# Varying a minibinder against a DUF3891 family protein

A surface that mixes aromatic rings, charged side chains and exposed backbone poses a chemical problem: a binder must cover the greasy parts while replacing the water it strips from the polar ones. Here that surface was a site made largely of loops on a DUF3891 family protein from Thermoactinomycetaceae, and the binder had 85 residues.

Target sequence: MIVRKRGNYFILIKQHDHALIAGEMAAHIDEPVQPLAKTQFAISHHDIGWEELDRSVLWDEKNNCPVSFYDYPLLPKLEAYTRGISKVVANDHYAGFLCSKHYASFFTNETDPACRRFREQELARQNQLREYFTETEEENIARNFRLLQFFDQLSLFVCFNEPGENTFPLYKDGIFYQGKRYEWIWEGKDRLRLSPNLFKQSYSIEIPYQMVDSYRRLVGSQTYTLHVMV

Starting binder sequence: GVSRKEVVERIRKIARAKQAGRPKEEIRKLIIDLFRAVGAPPNDAFPYFKIVFSRPALVKNEEKFVEQVLERMVGDGFLPPEFAQ

The two are predicted to dock like this:
């Protein structure tokens, strides 16, 4: 989960919901994407492996706060990544390849044996999936992978920050894509604009969240809406 | 530029903060400060959040942690090769 602190409460956003938000953003990009549907599916489902882990809240006993996705224990994460990639592959080999490439990129230059084994396993899977690719699919791997990374980061910014804020240390100074720096600019607490713009039209995103208190009680489940303006 | 000694001291500070159970926000800021000190983009620090927070056994061995973070940062292109021995 993505975890925000709000006074005496914690806001919890599921990783798969963040990925669906990334996919919603990507559906509005003003540039050609080839293959379009497979690449959009990869973006929307790149964190589907988190569904099982995010069914419950893991607590950091020392800090009395929920465990976030980047401080989640390593071995359960690697297992969830492997299963999540397999789920995407079962729907589409190209989308599964992009998701595998995404997770494997976290473990470049790793010396931990479990991380190396995961990376080697996923590189082998990628090589097998690649045998089925059309020429267009093959030619656009690098571009579509960077597109996945870009929309992942755009969605993470929105999920890391309270509406109207730019305080989380990552992405606060912009996100690089194709040699340009893109910044989210708040227009109040319910509107934002990407500068420079790369969207075809204005759209809305919905962000589901849970609220838990410091006594680990679920105190609410809600959704808020943000309006992306062009 | 930044000296190897200063980089090592910053990496040790991260390990010590984690071992002491300091707030996660403080540890994240220390990681970002390391990246700023070496002139690396702060957004590229995100994989290093995962190393620090997901691998408590590595962080407990300060000397091994320093060595592996230096090797990773050299391999990622953030430090000159002479920083990894």

All structures and effects on binding were computed, and none was measured. Each round mutated the binder, starting from the best design so far.

## Round 1: G75S

The binder's G75, in helix 5, only grazed target N109. Computed against the starting design, G75S was negative for binding. The variant could not be placed reliably on the target, so no contacts explained the loss.

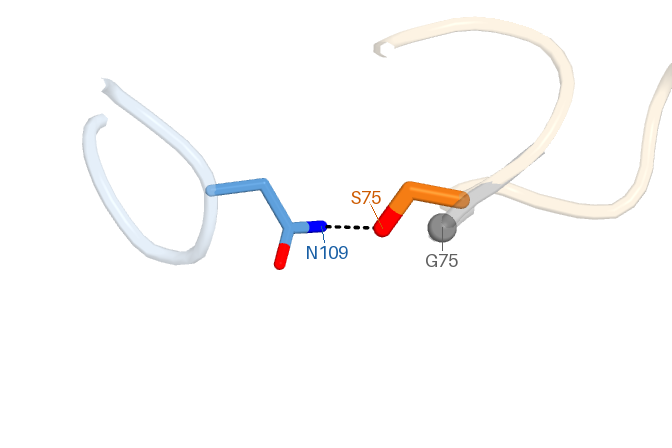
G75S near target N109, with the old residue in gray, the new in orange and the target's in blue. Here and below, any dashes link polar atoms that lie close in one sampled model; the text counts only contacts that most of the models share.

## Round 2: K50D

K50, in binder helix 3, rested against target Y70. With K50D engineered in, the target was predicted to find the binder a far tighter partner, and the mutation was kept. D50 formed a salt bridge with target K77, so reversing the charge probably turned repulsion into attraction. Binder R36 also paired with target D173.

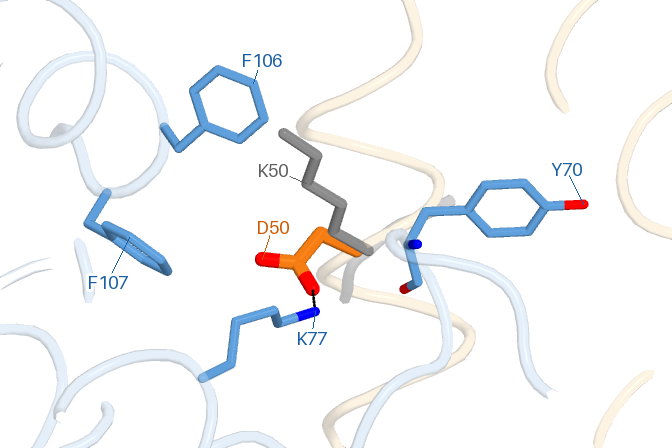
K50D among target Y70, K77, F106 and F107.

## Round 3: P41L

P41, in a binder loop, lay against target F176. According to the prediction, P41L made the binder far worse at holding the target. Leucine still touched F176, so that contact did not explain the drop. Proline's rigid ring may have shaped the entry to helix 3.

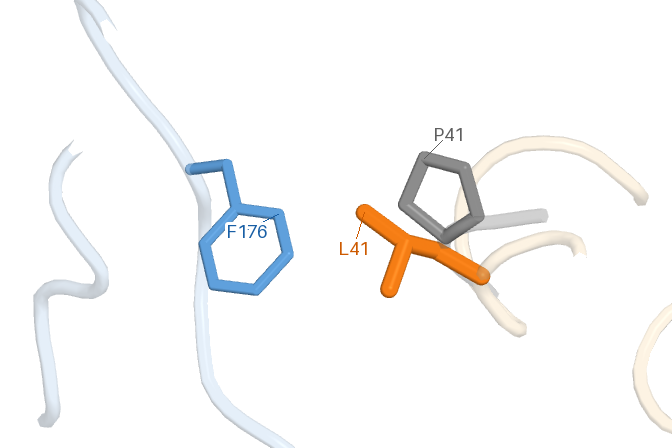
P41L beside target F176.

## Round 4: R28F

R28, in binder helix 2, hydrogen-bonded to target Y70 and leaned on F168. Computed against the best design so far, R28F was positive for binding and was carried forward. F28 nestled against target Y70, F168 and P169, a cluster of rings that probably suited an aromatic side chain better than a charged one.

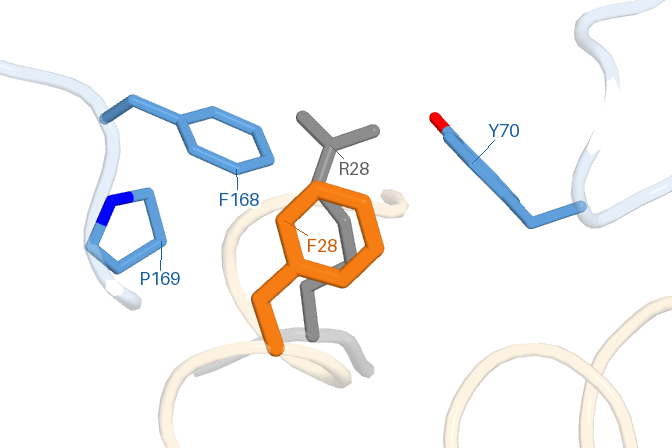
R28F with target Y70, F168 and P169.

## Round 5: F53M

F53, in binder helix 3, covered target Y70 and D71. With F53M in place, the target was expected to find the binder a much looser partner. Methionine reached the same residues, but binder P41 and F46 lost packing. The flat, rigid ring may have helped seat the whole helix.

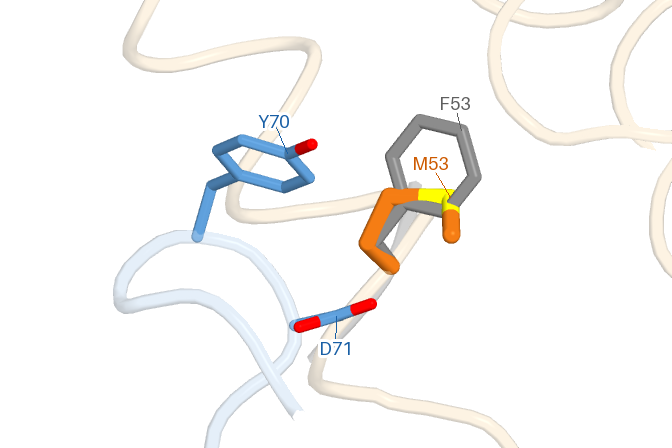
F53M beside target Y70 and D71.

## Round 6: R55I, Q68Y, R72N and G75N

Binder loop residue R55 paired with target E110. In helix 5, Q68 hydrogen-bonded to target N109 and T111, R72 bonded to the backbone of target S105 and F106, and G75 brushed target T108 and N109. According to the prediction, the four mutations made the binder far worse at holding the target.

I55 traded the salt bridge for packing against target L74, D112 and C115. Y68 kept only the N109 hydrogen bond, N72 bonded to T108 instead, and N75 had no lasting partner. Lost polar contacts were a plausible cause, though this round could not apportion blame.

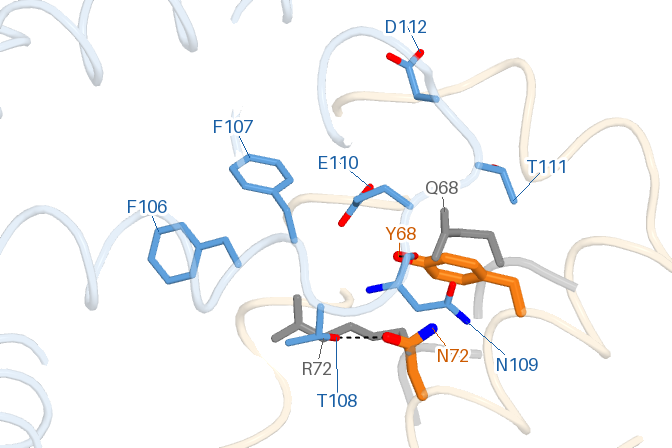
Q68Y and R72N along target residues F106 to D112.

## Round 7: K24Y and D44S

K24, in binder helix 2, touched target Y70 and formed a salt bridge with D71, while D44, in helix 3, skimmed target Q153. The computed effect of the pair was strongly negative for binding. Y24 offered D71 only a hydrogen bond, and S44 made no persistent contact. Losing the charge pair probably contributed.

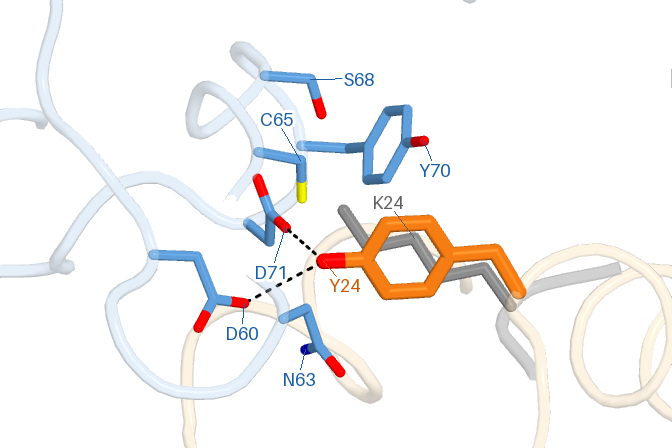
K24Y near target D60, Y70 and D71.

## Round 8: R55I

Binder R55, the salt-bridge partner of target E110, was next changed alone. Given R55I, the target was predicted to find the binder a far looser partner. Isoleucine scarcely reached target L74, E110, D112 and C115, and apparently nothing made up for the missing charge. One of the round 6 mutations was thus enough for a large loss.

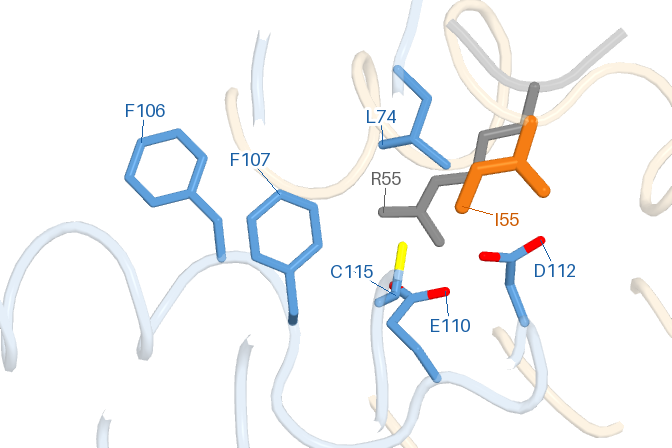
R55I among target L74, E110, D112 and C115.

## Round 9: F46Y, F53R, R72L and D76Q

F46, in binder helix 3, sat in a hydrophobic pocket including target F69, L156 and F160. Binder F53 covered target Y70 and D71, R72 bonded to the target backbone, and D76, in helix 5, grazed target T108. According to the prediction, this set made the binder much worse at holding the target. No dependable bound structure emerged, so the cause remained unresolved.

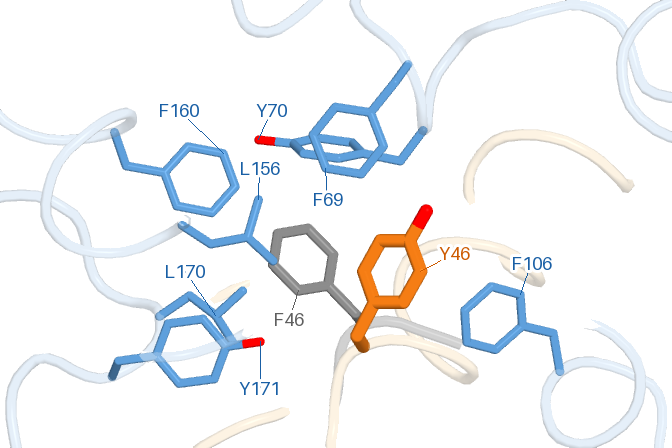
F46Y among target F69, Y70, L156 and F160.

## Round 10: F28S and F49R

Binder F28 lay on the target's cluster of rings, and F49, in helix 3, touched target Y70 and L170. Computed against the best design so far, the pair was strongly negative for binding. The binding geometry was uncertain, but two polar replacements were probably a poor match for this greasy patch.

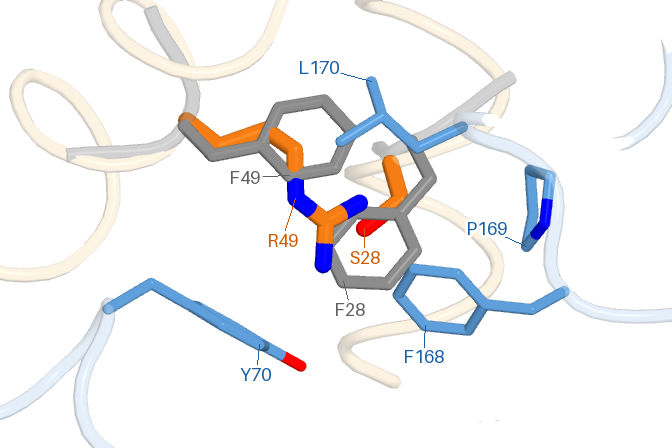
F28S and F49R with target Y70, F168, P169 and L170.

## Round 11: N43S and D50M

N43, in binder helix 3, hydrogen-bonded to target Q153 and touched Y171 and I175, while binder D50 paired with target K77. With both mutations, the target was expected to find the binder a looser partner. S43 held Q153 through its backbone only, and M50 exchanged the salt bridge for packing against target Y70 and F106. Either lost polar contact could have mattered.

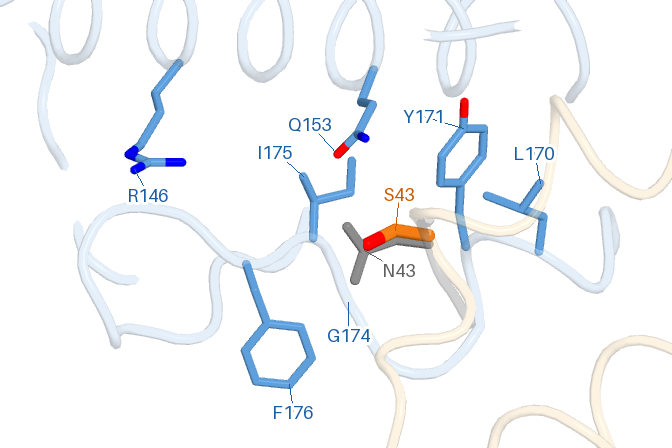
N43S near target Q153, Y171 and I175.

## Round 12: K24L

Binder K24 still met target Y70 and D71. According to the prediction, K24L made the binder far worse at holding the target. Leucine preserved the Y70 packing but lost the D71 salt bridge, suggesting, as in round 7, that lysine's charge mattered.

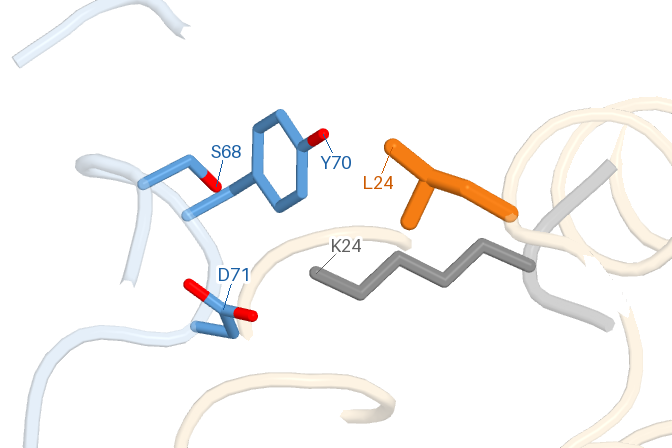
K24L beside target S68, Y70 and D71.

## Round 13: E71R and R72K

In binder helix 5, E71 bonded to target N109 through its own backbone, and R72 bonded to the backbone of target S105 and F106. The computed effect of the pair was positive for binding, and both were kept.

R71 added a hydrogen bond to the backbone of target N109 and lay along N109 and T111. K72 retained the backbone bonds and, like binder D76, gained a hydrogen bond to target T108. This richer network probably helped, as might removing a negative charge near target E110, but neither mutation was tested alone.

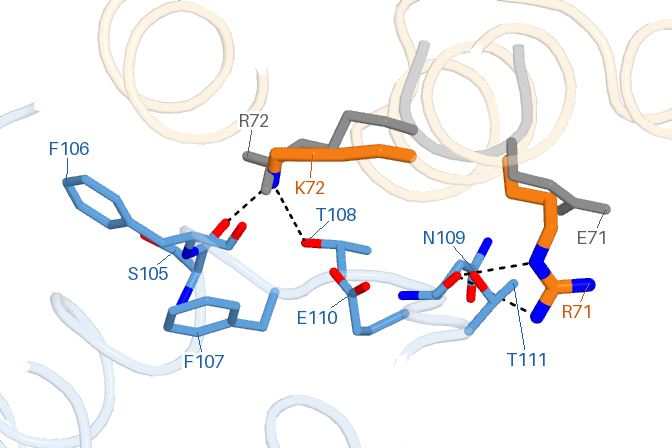
E71R and R72K along target residues S105 to T111.

## Round 14: I32A, N43Q, F49L and D50Q

I32, in binder helix 2, touched target P169 and L170. Binder N43, F49 and D50 engaged target Q153, L170 and K77, respectively. With all four mutations engineered in, the target was predicted to find the binder a tighter partner, and the set was carried forward.

Q43 kept a bond to Q153 and added bonds to the backbone of target L170 and F176. Q50 gave up the salt bridge, bonding to the backbone of target F106 and touching F107. A32 retained P169, and L49 met target Y70 and L170. The smaller side chains may have let the helices settle closer, since binder K29, P42 and A45 gained contacts, but the credit belonged to the set.

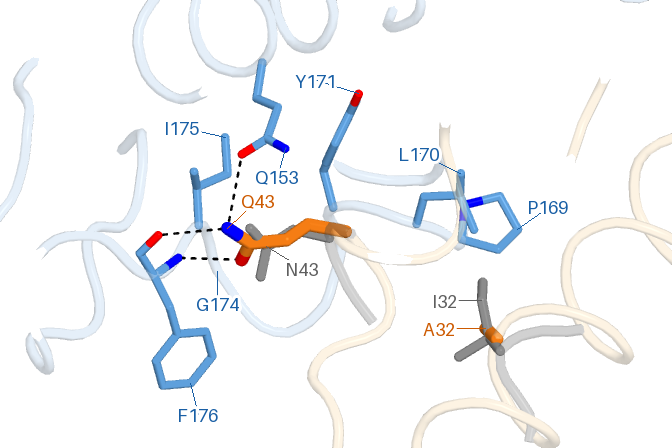
I32A and N43Q with target Q153, P169, L170 and F176.

## Round 15: R55F

Binder R55 rested on target L74 and paired with E110. According to the prediction, R55F made the binder worse at holding the target. F55 touched target L74 and D112, but packing again seemed a poor substitute for the salt bridge.

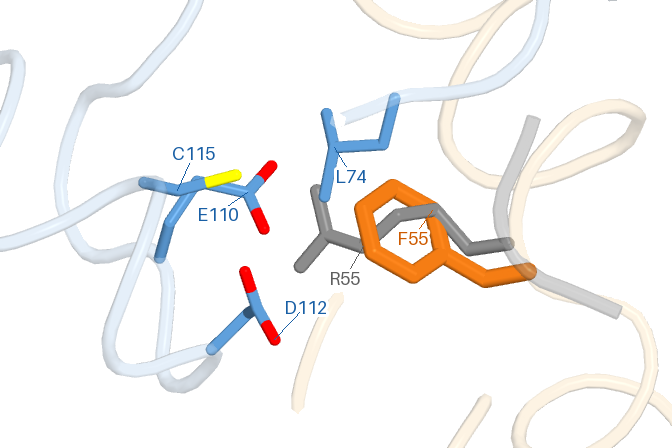
R55F among target L74, E110, D112 and C115.

## Round 16: K24F, Q68R, D76N and P80K

Binder K24 paired with target D71, Q68 bonded to target N109 and T111, and D76 bonded to target T108. P80, in a binder loop, had no regular partner. Computed against the best design so far, the set was negative for binding.

F24 moved to target V3 and R4, R68 exchanged its T111 bonds for a salt bridge with target E110, N76 kept its bond, and K80 stayed free. Removing K24 may again have hurt, although binder K18 took over the pairing with D71.

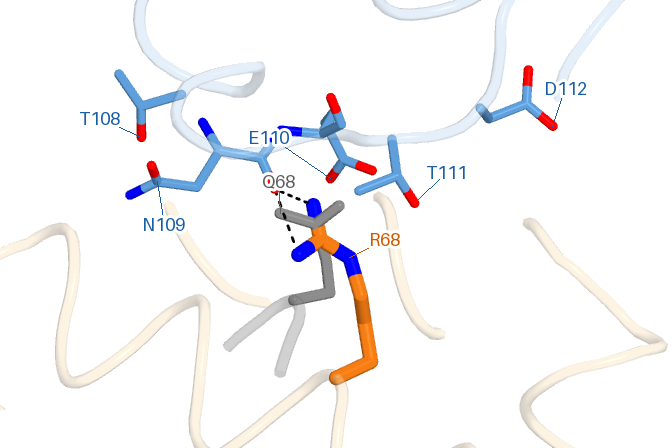
Q68R along target residues T108 to D112.

## Round 17: F46W and R71L

Binder F46 now touched target F69, F106 and L156, while R71 lay along target N109 and T111. With both mutations, the target was expected to find the binder an essentially unchanged partner, and neither was kept. W46 filled more of the pocket and hydrogen-bonded to target Q153 and Y171, whereas L71 retained only its backbone bond. Gain and loss may have cancelled, or both may have been small.

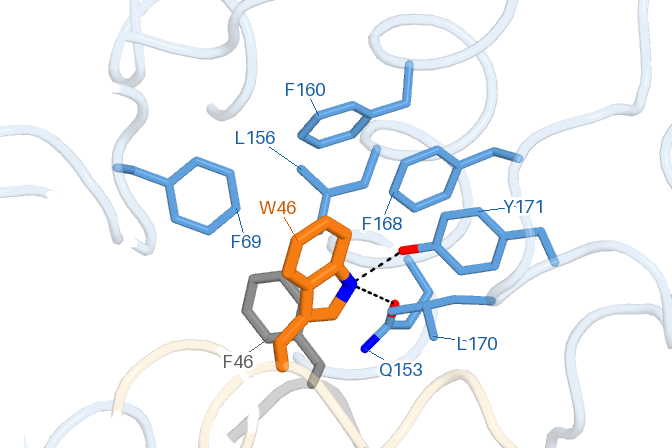
F46W among target F69, Q153, L156 and Y171.

## Round 18: Q43G and R71K

Binder Q43 contacted target Q153, L170, Y171, I175 and F176, and R71 still met target N109 and T111. According to the prediction, the pair left the binder about as good at holding the target, and it was not adopted. G43 and K71 kept only their backbone bonds, to L170 and N109 respectively, suggesting that the lost side-chain contacts were dispensable.

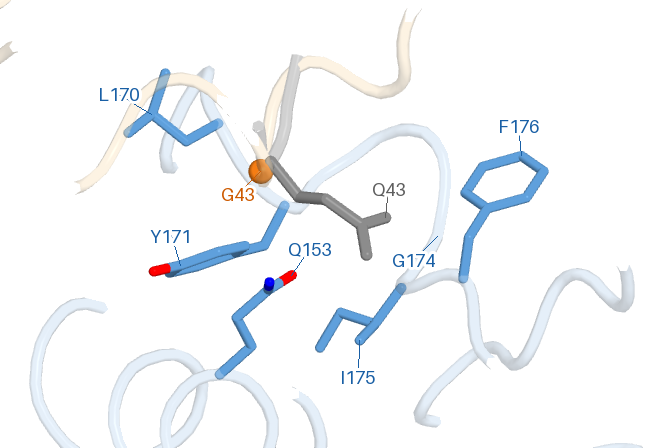
Q43G near target Q153, L170, Y171 and F176.

## The best design and what the target favored

The best design came from round 14 and was predicted to bind far better than the start. It carried R28F, I32A, N43Q, F49L, K50Q (by way of D50), E71R and R72K.

Final binder sequence: GVSRKEVVERIRKIARAKQAGRPKEEIFKLIADLFRAVGAPPQDAFPYLQIVFSRPALVKNEEKFVEQVLRKMVGDGFLPPEFAQ

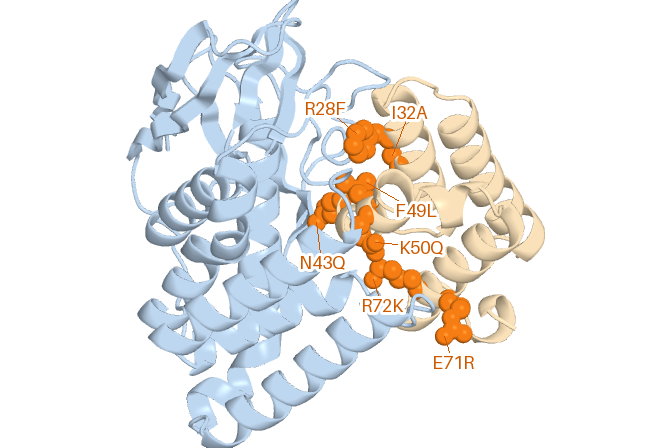
The final complex, with the target in pale blue, the binder in pale orange and side chains that differ from the start as orange spheres.

The predictions favored a hydrophobic center, with aromatic rings at binder positions 28, 46 and 53 and a nonpolar residue at 49, facing the region around target F69, Y70 and L170. Around it they favored the binder's positive K24 and R55, opposite target D71 and E110, and proline at 41.

At binder position 50, near target K77, the better designs carried aspartate or glutamine, the latter alongside a small alanine at 32. They also had glutamine at 68 and lysine or arginine at 72 to bond with the target backbone between S105 and T111. Positions 43 and 71 appeared more tolerant.

The predictions disfavored lysine at 50, serine at 75, leucine at 41, removing the charge at 24 or 55, and replacing the central rings with flexible or strongly polar side chains, apart from the leucine accepted at 49.